The target is a rhodanese domain-containing protein from Actinomycetota.

Target sequence: MKKVTTLTVVAISAIAMLTGCSSTNEAIKKVDPVKFSEVIAQPGVIILDVRTPEEFNAGHITNAININLEGSDFSSEVSKLDKNATVAVYCRSGNRSGVATDQMAEIGFTDMYDMQGGIVDWEAAGGPVVK

Starting nanobody (VHH), numbered sequentially along the chain: QVQLVESGGGSVQAGGSLRLSCAASGSISGFLFQGWYRQAPGKQRELVAAIRVLLGPKYADFVKGRFTISRDNAKNTVYLQMNSLKPEDTAVYYCKATKSRGSGSPERYAYWGQGTQVTVSS

Folding the sequences together gives this model.
Amino acid sequence: MKKVTTLTVVAISAIAMLTGCSSTNEAIKKVDPVKFSEVIAQPGVIILDVRTPEEFNAGHITNAININLEGSDFSSEVSKLDKNATVAVYCRSGNRSGVATDQMAEIGFTDMYDMQGGIVDWEAAGGPVVK
Amino acid sequence: QVQLVESGGGSVQAGGSLRLSCAASGSISGFLFQGWYRQAPGKQRELVAAIRVLLGPKYADFVKGRFTISRDNAKNTVYLQMNSLKPEDTAVYYCKATKSRGSGSPERYAYWGQGTQVTVSS
Repeated sequence: MKKVTTLTVVAISAIAMLTGCSSTNEAIKKVDPVKFSEVIAQPGVIILDVRTPEEFNAGHITNAININLEGSDFSSEVSKLDKNATVAVYCRSGNRSGVATDQMAEIGFTDMYDMQGGIVDWEAAGGPVVK
Repeated sequence: QVQLVESGGGSVQAGGSLRLSCAASGSISGFLFQGWYRQAPGKQRELVAAIRVLLGPKYADFVKGRFTISRDNAKNTVYLQMNSLKPEDTAVYYCKATKSRGSGSPERYAYWGQGTQVTVSS
């Protein structure tokens, strides 16, 4: 009886290559300001500024909402957002938004963009800000 | 590490033209801003022209259409075409590039060339 398992080996090999990707969290895509600009132009994208209210009020990306990562209520406030939505997240320089997106992934967010270099790089790239 | 090397400076008569070049020795991937500044004797360094990756070219008001900034990505080079030069344009011209802070290093994010002299005689 020739139980030929050879045909399944080819398919398994392709799947194994996909599972070998370097991404540790597929919910989070780390992007530069150019890609971030493209993402936030799409309808339905939530733009999340995780800086302090003082930083936000001094200048932020148009239509961003502010939920302070360092606030005691960060987890409860982000939990009010639609976890199925695409969320484009930034901070000043990228450190806080990395922490924020990691926490949001644990809460159940599945489609996030983390802007590397934050609003500092955004402004250097010519990205607009409002007060 | 990135090094910026300027060339194309020199002396010209008023109304003349010069083309400045700023070649980067490394990849310009991750640069958000590339531009030209100038400094005349006794004055502060001032922006002349820049390319911003999200908005394209920006020019100082005093340029008034006389200068054009451009970029050749294949050569990692930024140019400043300077036409209708005036004695007031006499200065040392510096190129600058600002790299993404998202690179993570505490190193310098801005790179400057050593400067090239432009002299416009009347």

All structures here are computer models, and every effect on binding is predicted from them rather than measured.

For F33G, in the binder's CDR1, predicted binding to the target is higher. The phenylalanine only grazes target A124, and glycine makes no lasting contact, while binder R52 gains a contact with target A125. Removing a bulky ring that contributes little may let its neighbors settle closer. F33G is carried forward.

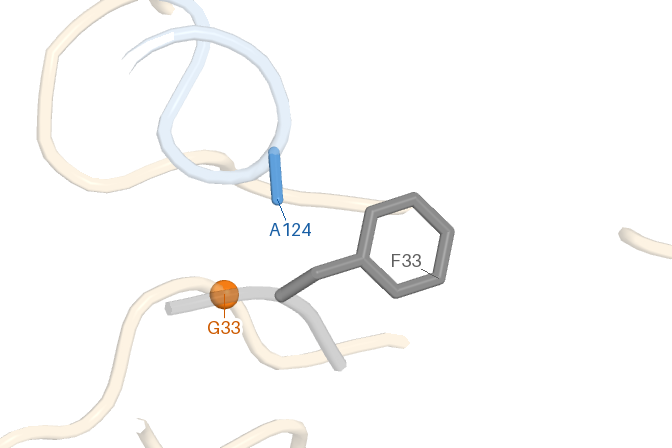
F33G beside target A124, with the old side chain in gray, the new one in orange and target residues in blue. Only one of the repeated predictions is pictured each time, with dashes for its possible hydrogen bonds; a bond that most other predictions lack is treated as absent in the text.

The L54W change in CDR2 seems to hurt predicted binding badly. The leucine nestles among target P33, V34, W122, A125, G126 and G127, and its backbone hydrogen-bonds to that of A125. With tryptophan, the model finds no reliable binding arrangement, perhaps because the ring is too large for this mostly nonpolar site. Leucine stays.

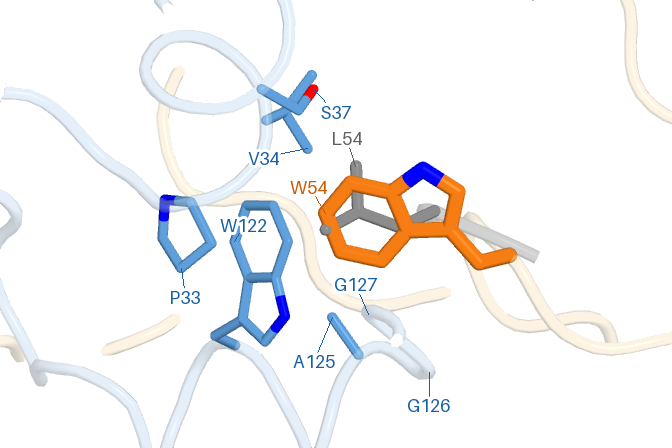
L54W with target P33, V34, S37, W122 and A125 to G127.

The thing to know about G104A, in CDR3, is that it weakens the modelled interaction. The glycine forms a backbone hydrogen bond with target S93, which alanine loses. Glycine can adopt backbone angles that other residues resist, and this loop may benefit from that freedom. The mutant is dropped.

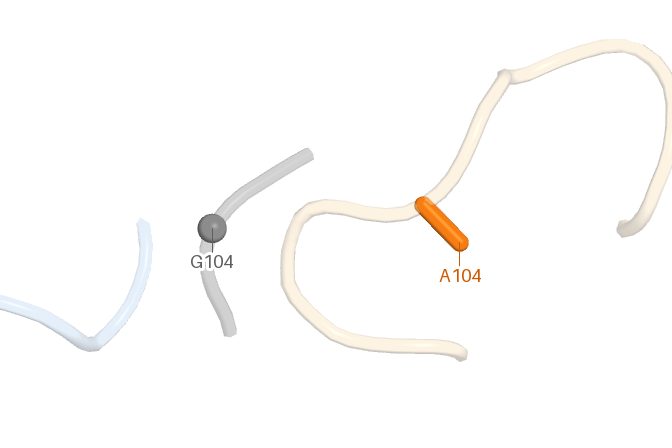
G104A, with the old binder laid onto the new pose and no target residue close enough to draw.

The predicted effect of L32G, R52Q and G102F together, judged against the best design so far, is a large reduction. Beforehand, L32 in CDR1 rests against target P33, D121, A124 and A125, R52 in CDR2 meets A125 and G126, and G102 in CDR3 skims S93 and G117. The mutant cannot be placed with confidence, and with all three loops altered, no single substitution can be blamed. None is kept.

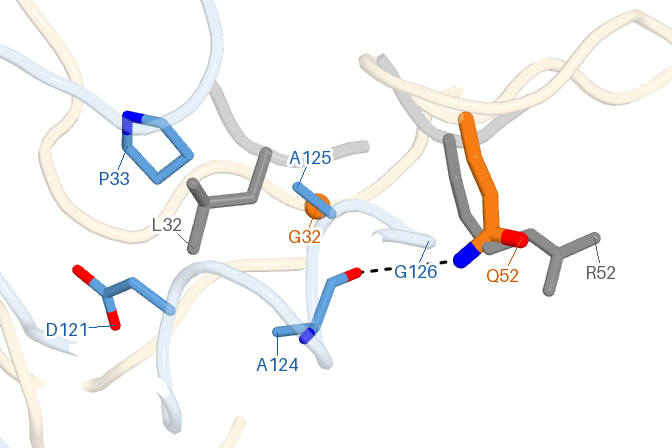
L32G and R52Q with target P33, D121 and A124 to G126.

Against the target, the mutant combining L32A, L54I and G104P is predicted to perform far worse than the best design so far. It shortens one contacting leucine, reshapes another and stiffens the CDR3 backbone where it bonds to target S93. No trustworthy pose emerges to show which matters most, and all are discarded.

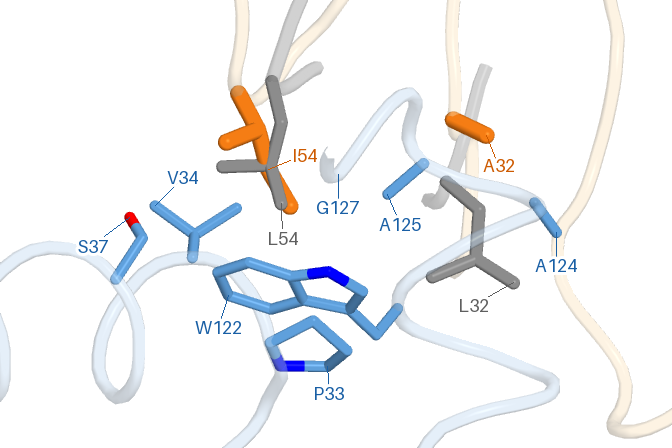
L54I and L32A with target P33, V34, W122, A124 and A125.

As for S100D, in CDR3, the binder is expected to end up binding much worse. The serine donates a hydrogen bond to target D121. Aspartate normally cannot do so and would bring one negative charge up to another, a plausible reason why the model no longer settles on a pose. Serine is retained.

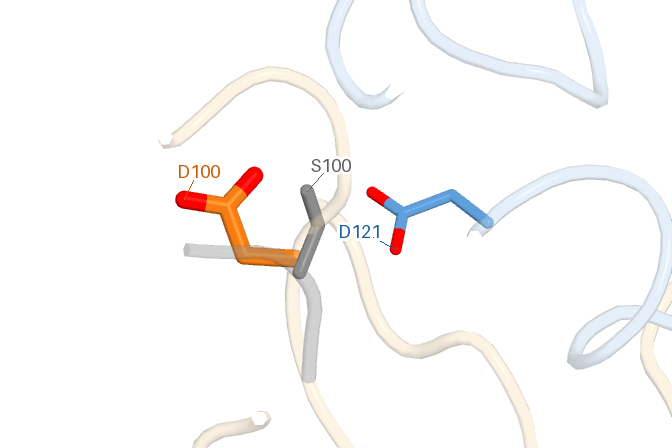
S100D near target D121, with the mutant laid onto the earlier design's pose.

For R52Y, in CDR2, computed binding is higher. Tyrosine touches target A125 and G126 just as arginine does, while binder L54 loses its contact with G126. The contacts do not explain the gain, though a flat ring may suit these small, uncharged residues better than a flexible, charged chain. R52Y joins F33G in the best design so far.

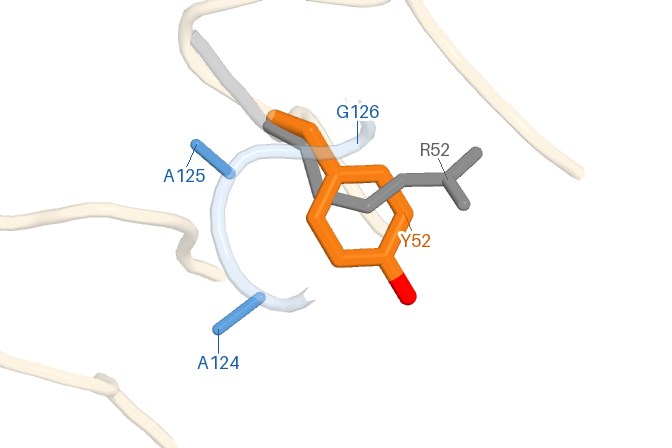
R52Y with target A124, A125 and G126.

The combined L55Y, S100R and R108N change seems to do serious harm to predicted binding. In CDR2, tyrosine keeps the leucine's contact with target G126. In CDR3, R100 trades the serine's hydrogen bond to target D121 for a salt bridge with target D32. The original R108 lies along target V120, D121 and A124 and forms a salt bridge with D121, whereas asparagine only brushes them. Binder S103 also loses its contact with target G94 and its hydrogen bond to the G117 backbone. The new salt bridge apparently cannot offset these losses, and the mutant is set aside.

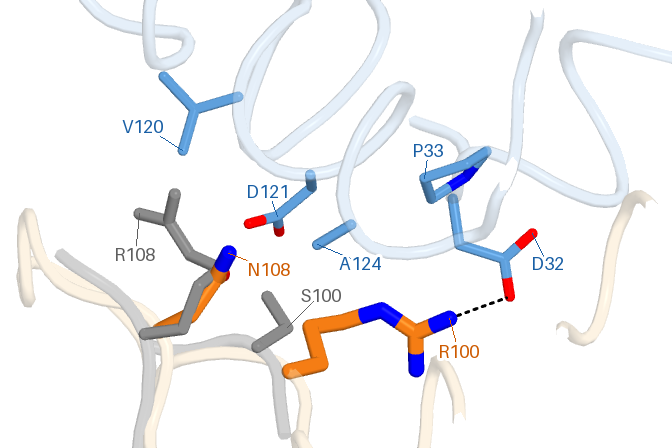
R108N and S100R with target D32, P33, V120, D121 and A124.

The thing to know about S100A, G102Y and R108D, made together in CDR3, is that they weaken the predicted interaction. Alanine lacks the hydroxyl that bonds to target D121, and aspartate at 108 gives up the salt bridge and all stable contact. Y102 reaches target Q116, but binder S103 loses G94 and its hydrogen bonds to Q116 and G117. Binder R101 gains a backbone hydrogen bond to D121, yet comes near the like charge of target R92. The causes cannot be separated here, and nothing is carried forward.

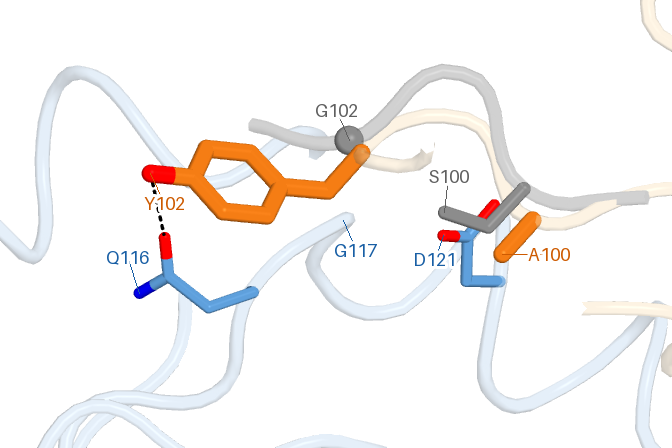
G102Y and S100A with target Q116, G117 and D121.

The computed effect of Y52D, L54Y and L55I, judged against the best design so far, is a steep reduction. These CDR2 positions cover target A125 to G127, with L54 also reaching P33, V34 and W122. The mutant has no dependable pose. An aromatic ring at 54 is a suspect, given L54W, but the new charge at 52 or the branching at 55 could also contribute. The loop stays as it was.

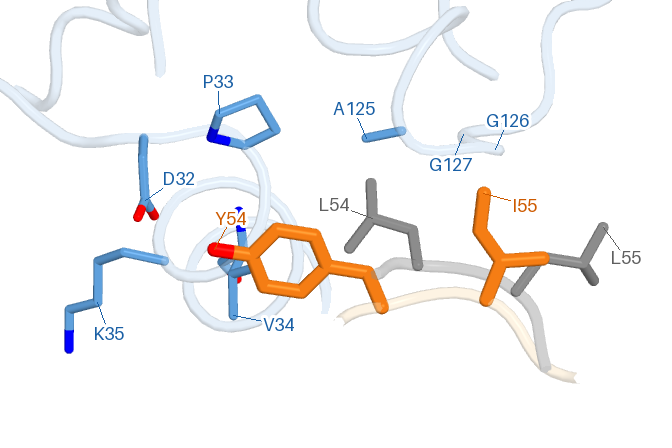
L54Y and L55I near target P33, V34 and A125 to G127, with the mutant laid onto the earlier design's pose.

Against the target, the mutant with G102Y alone is predicted to perform worse than the best design so far. Glycine lightly touches target S93 and G117, while tyrosine leans on Q116, and the pose shifts. Binder R101 picks up target V120, but S103 again loses G94 and its hydrogen bonds to Q116 and G117. The ring seems to gain its contact at a neighbor's expense, so glycine remains.

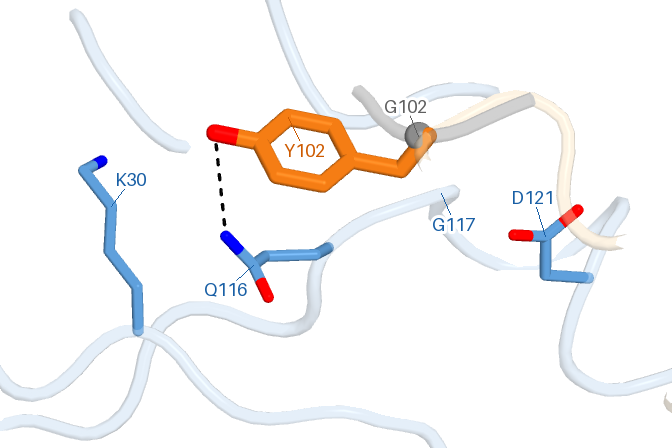
G102Y with target K30, Q116, G117 and D121.

As for L32P, L54P and L55Q together, the binder is expected to bind far worse. These leucines in CDR1 and CDR2 supply much of the nonpolar contact around target A124 to G127, and replacing them leaves no credible pose. Proline restricts the backbone and lacks an amide hydrogen, which could disturb the bond between binder position 54 and target A125. The mutant is not kept.

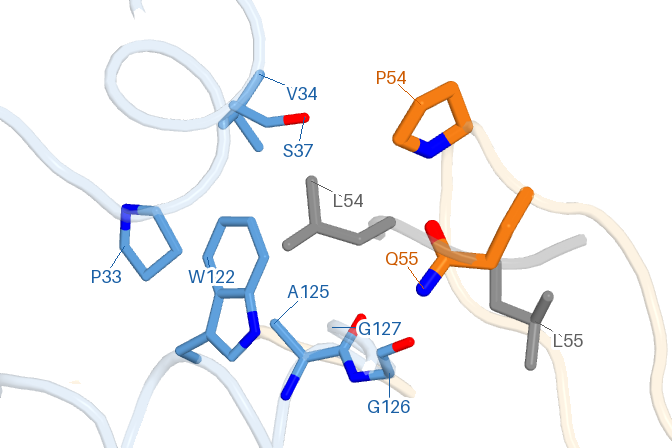
L54P and L55Q near target P33, V34, W122 and A125 to G127, with the mutant laid onto the earlier design's pose.

For G33N, L54I and K99R together, predicted binding is higher. In CDR1, asparagine hydrogen-bonds to the backbone of target A124, which glycine hardly reaches. In CDR2, isoleucine preserves the leucine's contacts and backbone bond and adds target S37 and G126. Position 99 in CDR3 makes no stable contact as either residue. Meanwhile, binder S103 loses target G94 and its bond to G117, and binder R108 leaves A124. The gains at 33 and 54 are plausible contributors, though neither is isolated. All three are carried forward, showing that L54I, also present in an earlier weak mutant, can be accommodated.

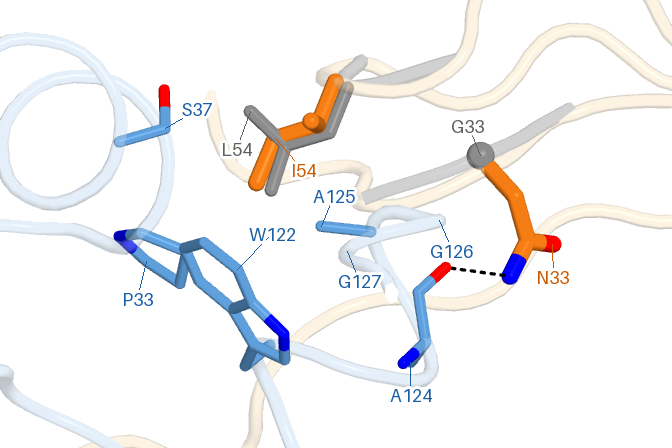
L54I and G33N with target P33, S37, W122 and A124 to G127.

The G104A change, made on this updated design, seems to do essentially nothing to predicted binding. The backbone hydrogen bond to target S93 disappears as before, so the contacts at 104 do not explain the different outcome. The cost of a substitution can depend on the rest of the binder. Glycine stays.

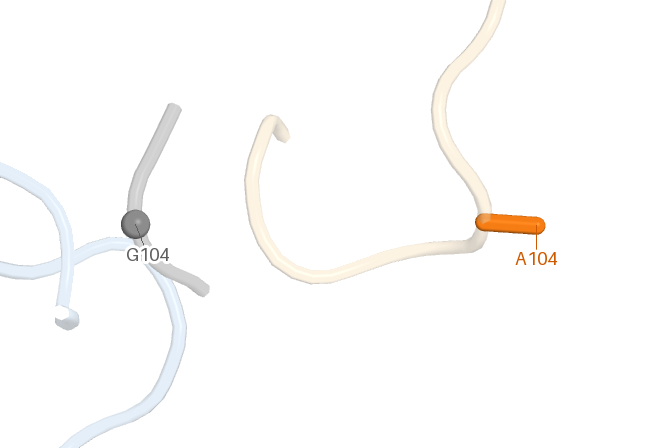
G104A in the updated design, with the old binder laid onto the new pose and no target residue close enough to draw.

The thing to know about L32N, S103F and P106I together is that they greatly weaken the modelled interaction. In CDR1, asparagine still touches target A124 and A125 and now hydrogen-bonds to D121. In CDR3, phenylalanine meets target Q116 as serine does, and isoleucine loses the proline's faint contact with R92. So little change hardly explains the drop, though reduced nonpolar surface at 32 or an altered loop shape might. The mutant is discarded.

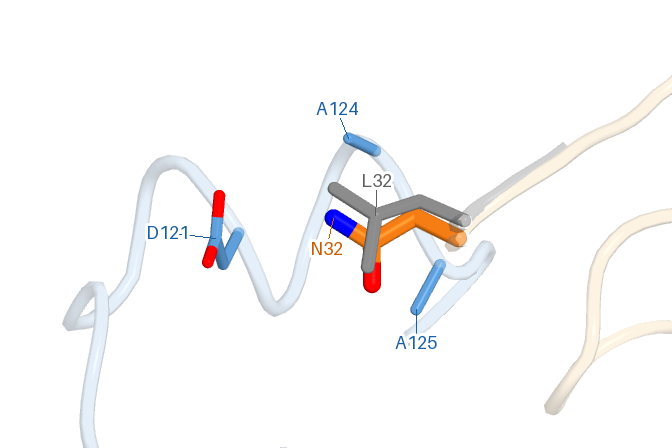
L32N with target D121, A124 and A125.

The predicted effect of I54F, judged against the best design so far, is a large reduction. Phenylalanine touches the same target residues as isoleucine and keeps the backbone bond to A125, but neighboring binder V53 loses target V34. Together with L54W, this suggests that the site fits aliphatic side chains better than rings, even when the contacts look alike. Isoleucine is retained.

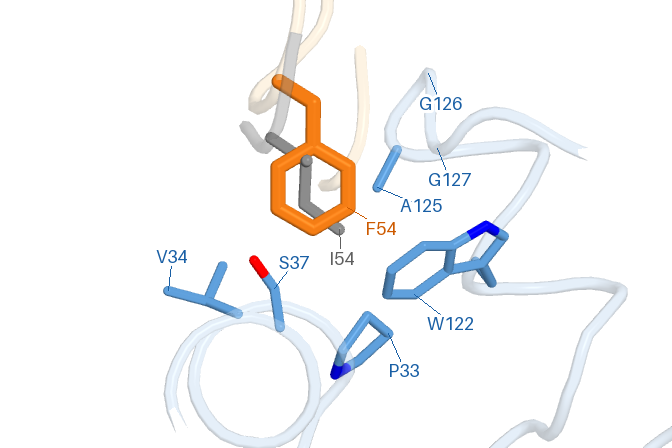
I54F with target P33, V34, S37, W122 and A125 to G127.

Against the target, the S100N mutant is predicted to perform worse than the best design so far. Asparagine can donate hydrogen bonds, yet here it only grazes target D121, losing the serine's bond. The short reach of the hydroxyl probably matters as well as its polarity, and serine stays.

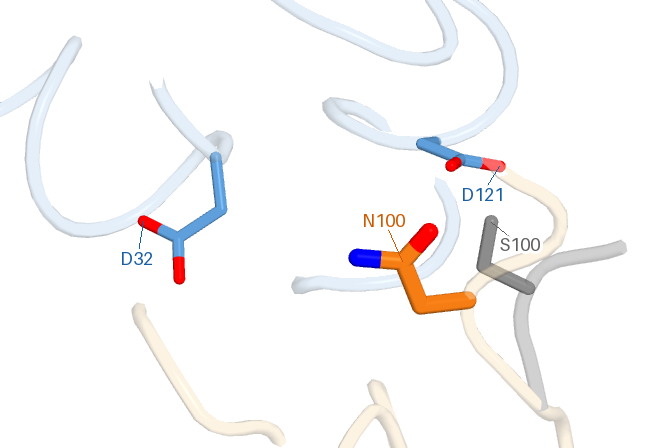
S100N with target D32 and D121.

The best design overall carries F33N (by way of glycine), R52Y, L54I and K99R. It is predicted to bind far better than the starting nanobody, with a confidently modelled interface.

Final sequence: QVQLVESGGGSVQAGGSLRLSCAASGSISGFLNQGWYRQAPGKQRELVAAIYVILGPKYADFVKGRFTISRDNAKNTVYLQMNSLKPEDTAVYYCKATRSRGSGSPERYAYWGQGTQVTVSS

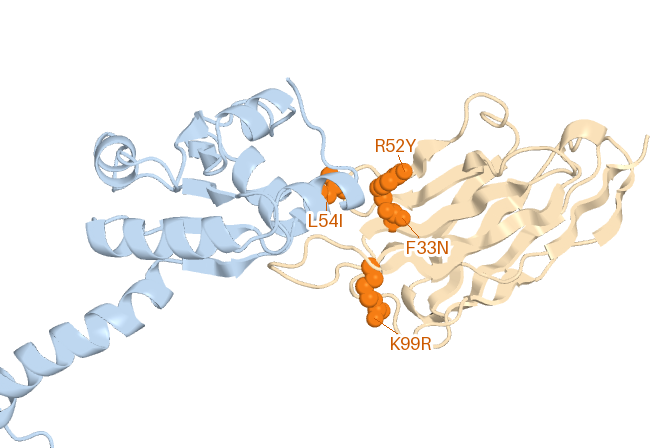
The final complex, with the target in pale blue, the binder in pale orange and side chains that differ from the start as orange spheres.

The predictions favor a binder that covers the target's helical surface at P33, V34 and V120 to A125, along with the loop at G126 and G127. Binder position 54 is central and does best with a branched aliphatic side chain, isoleucine or leucine. Its backbone and that of V53 hydrogen-bond to target A125. Tyrosine is preferred over arginine at 52, and asparagine at 33 can reach the target's A124 backbone. Binder L32 and L55 add nonpolar contact, although neither is tested alone.

In CDR3, the models favor serine at 100 to hydrogen-bond with target D121. Binder R108 forms a salt bridge with the same aspartate and bonds to the target's G117 backbone, though it too is only changed in combination. Glycine suits 102, and its advantage at 104 depends on context. The predictions argue against aromatic rings at 54 or 102, phenylalanine at 33, and asparagine or especially aspartate at 100.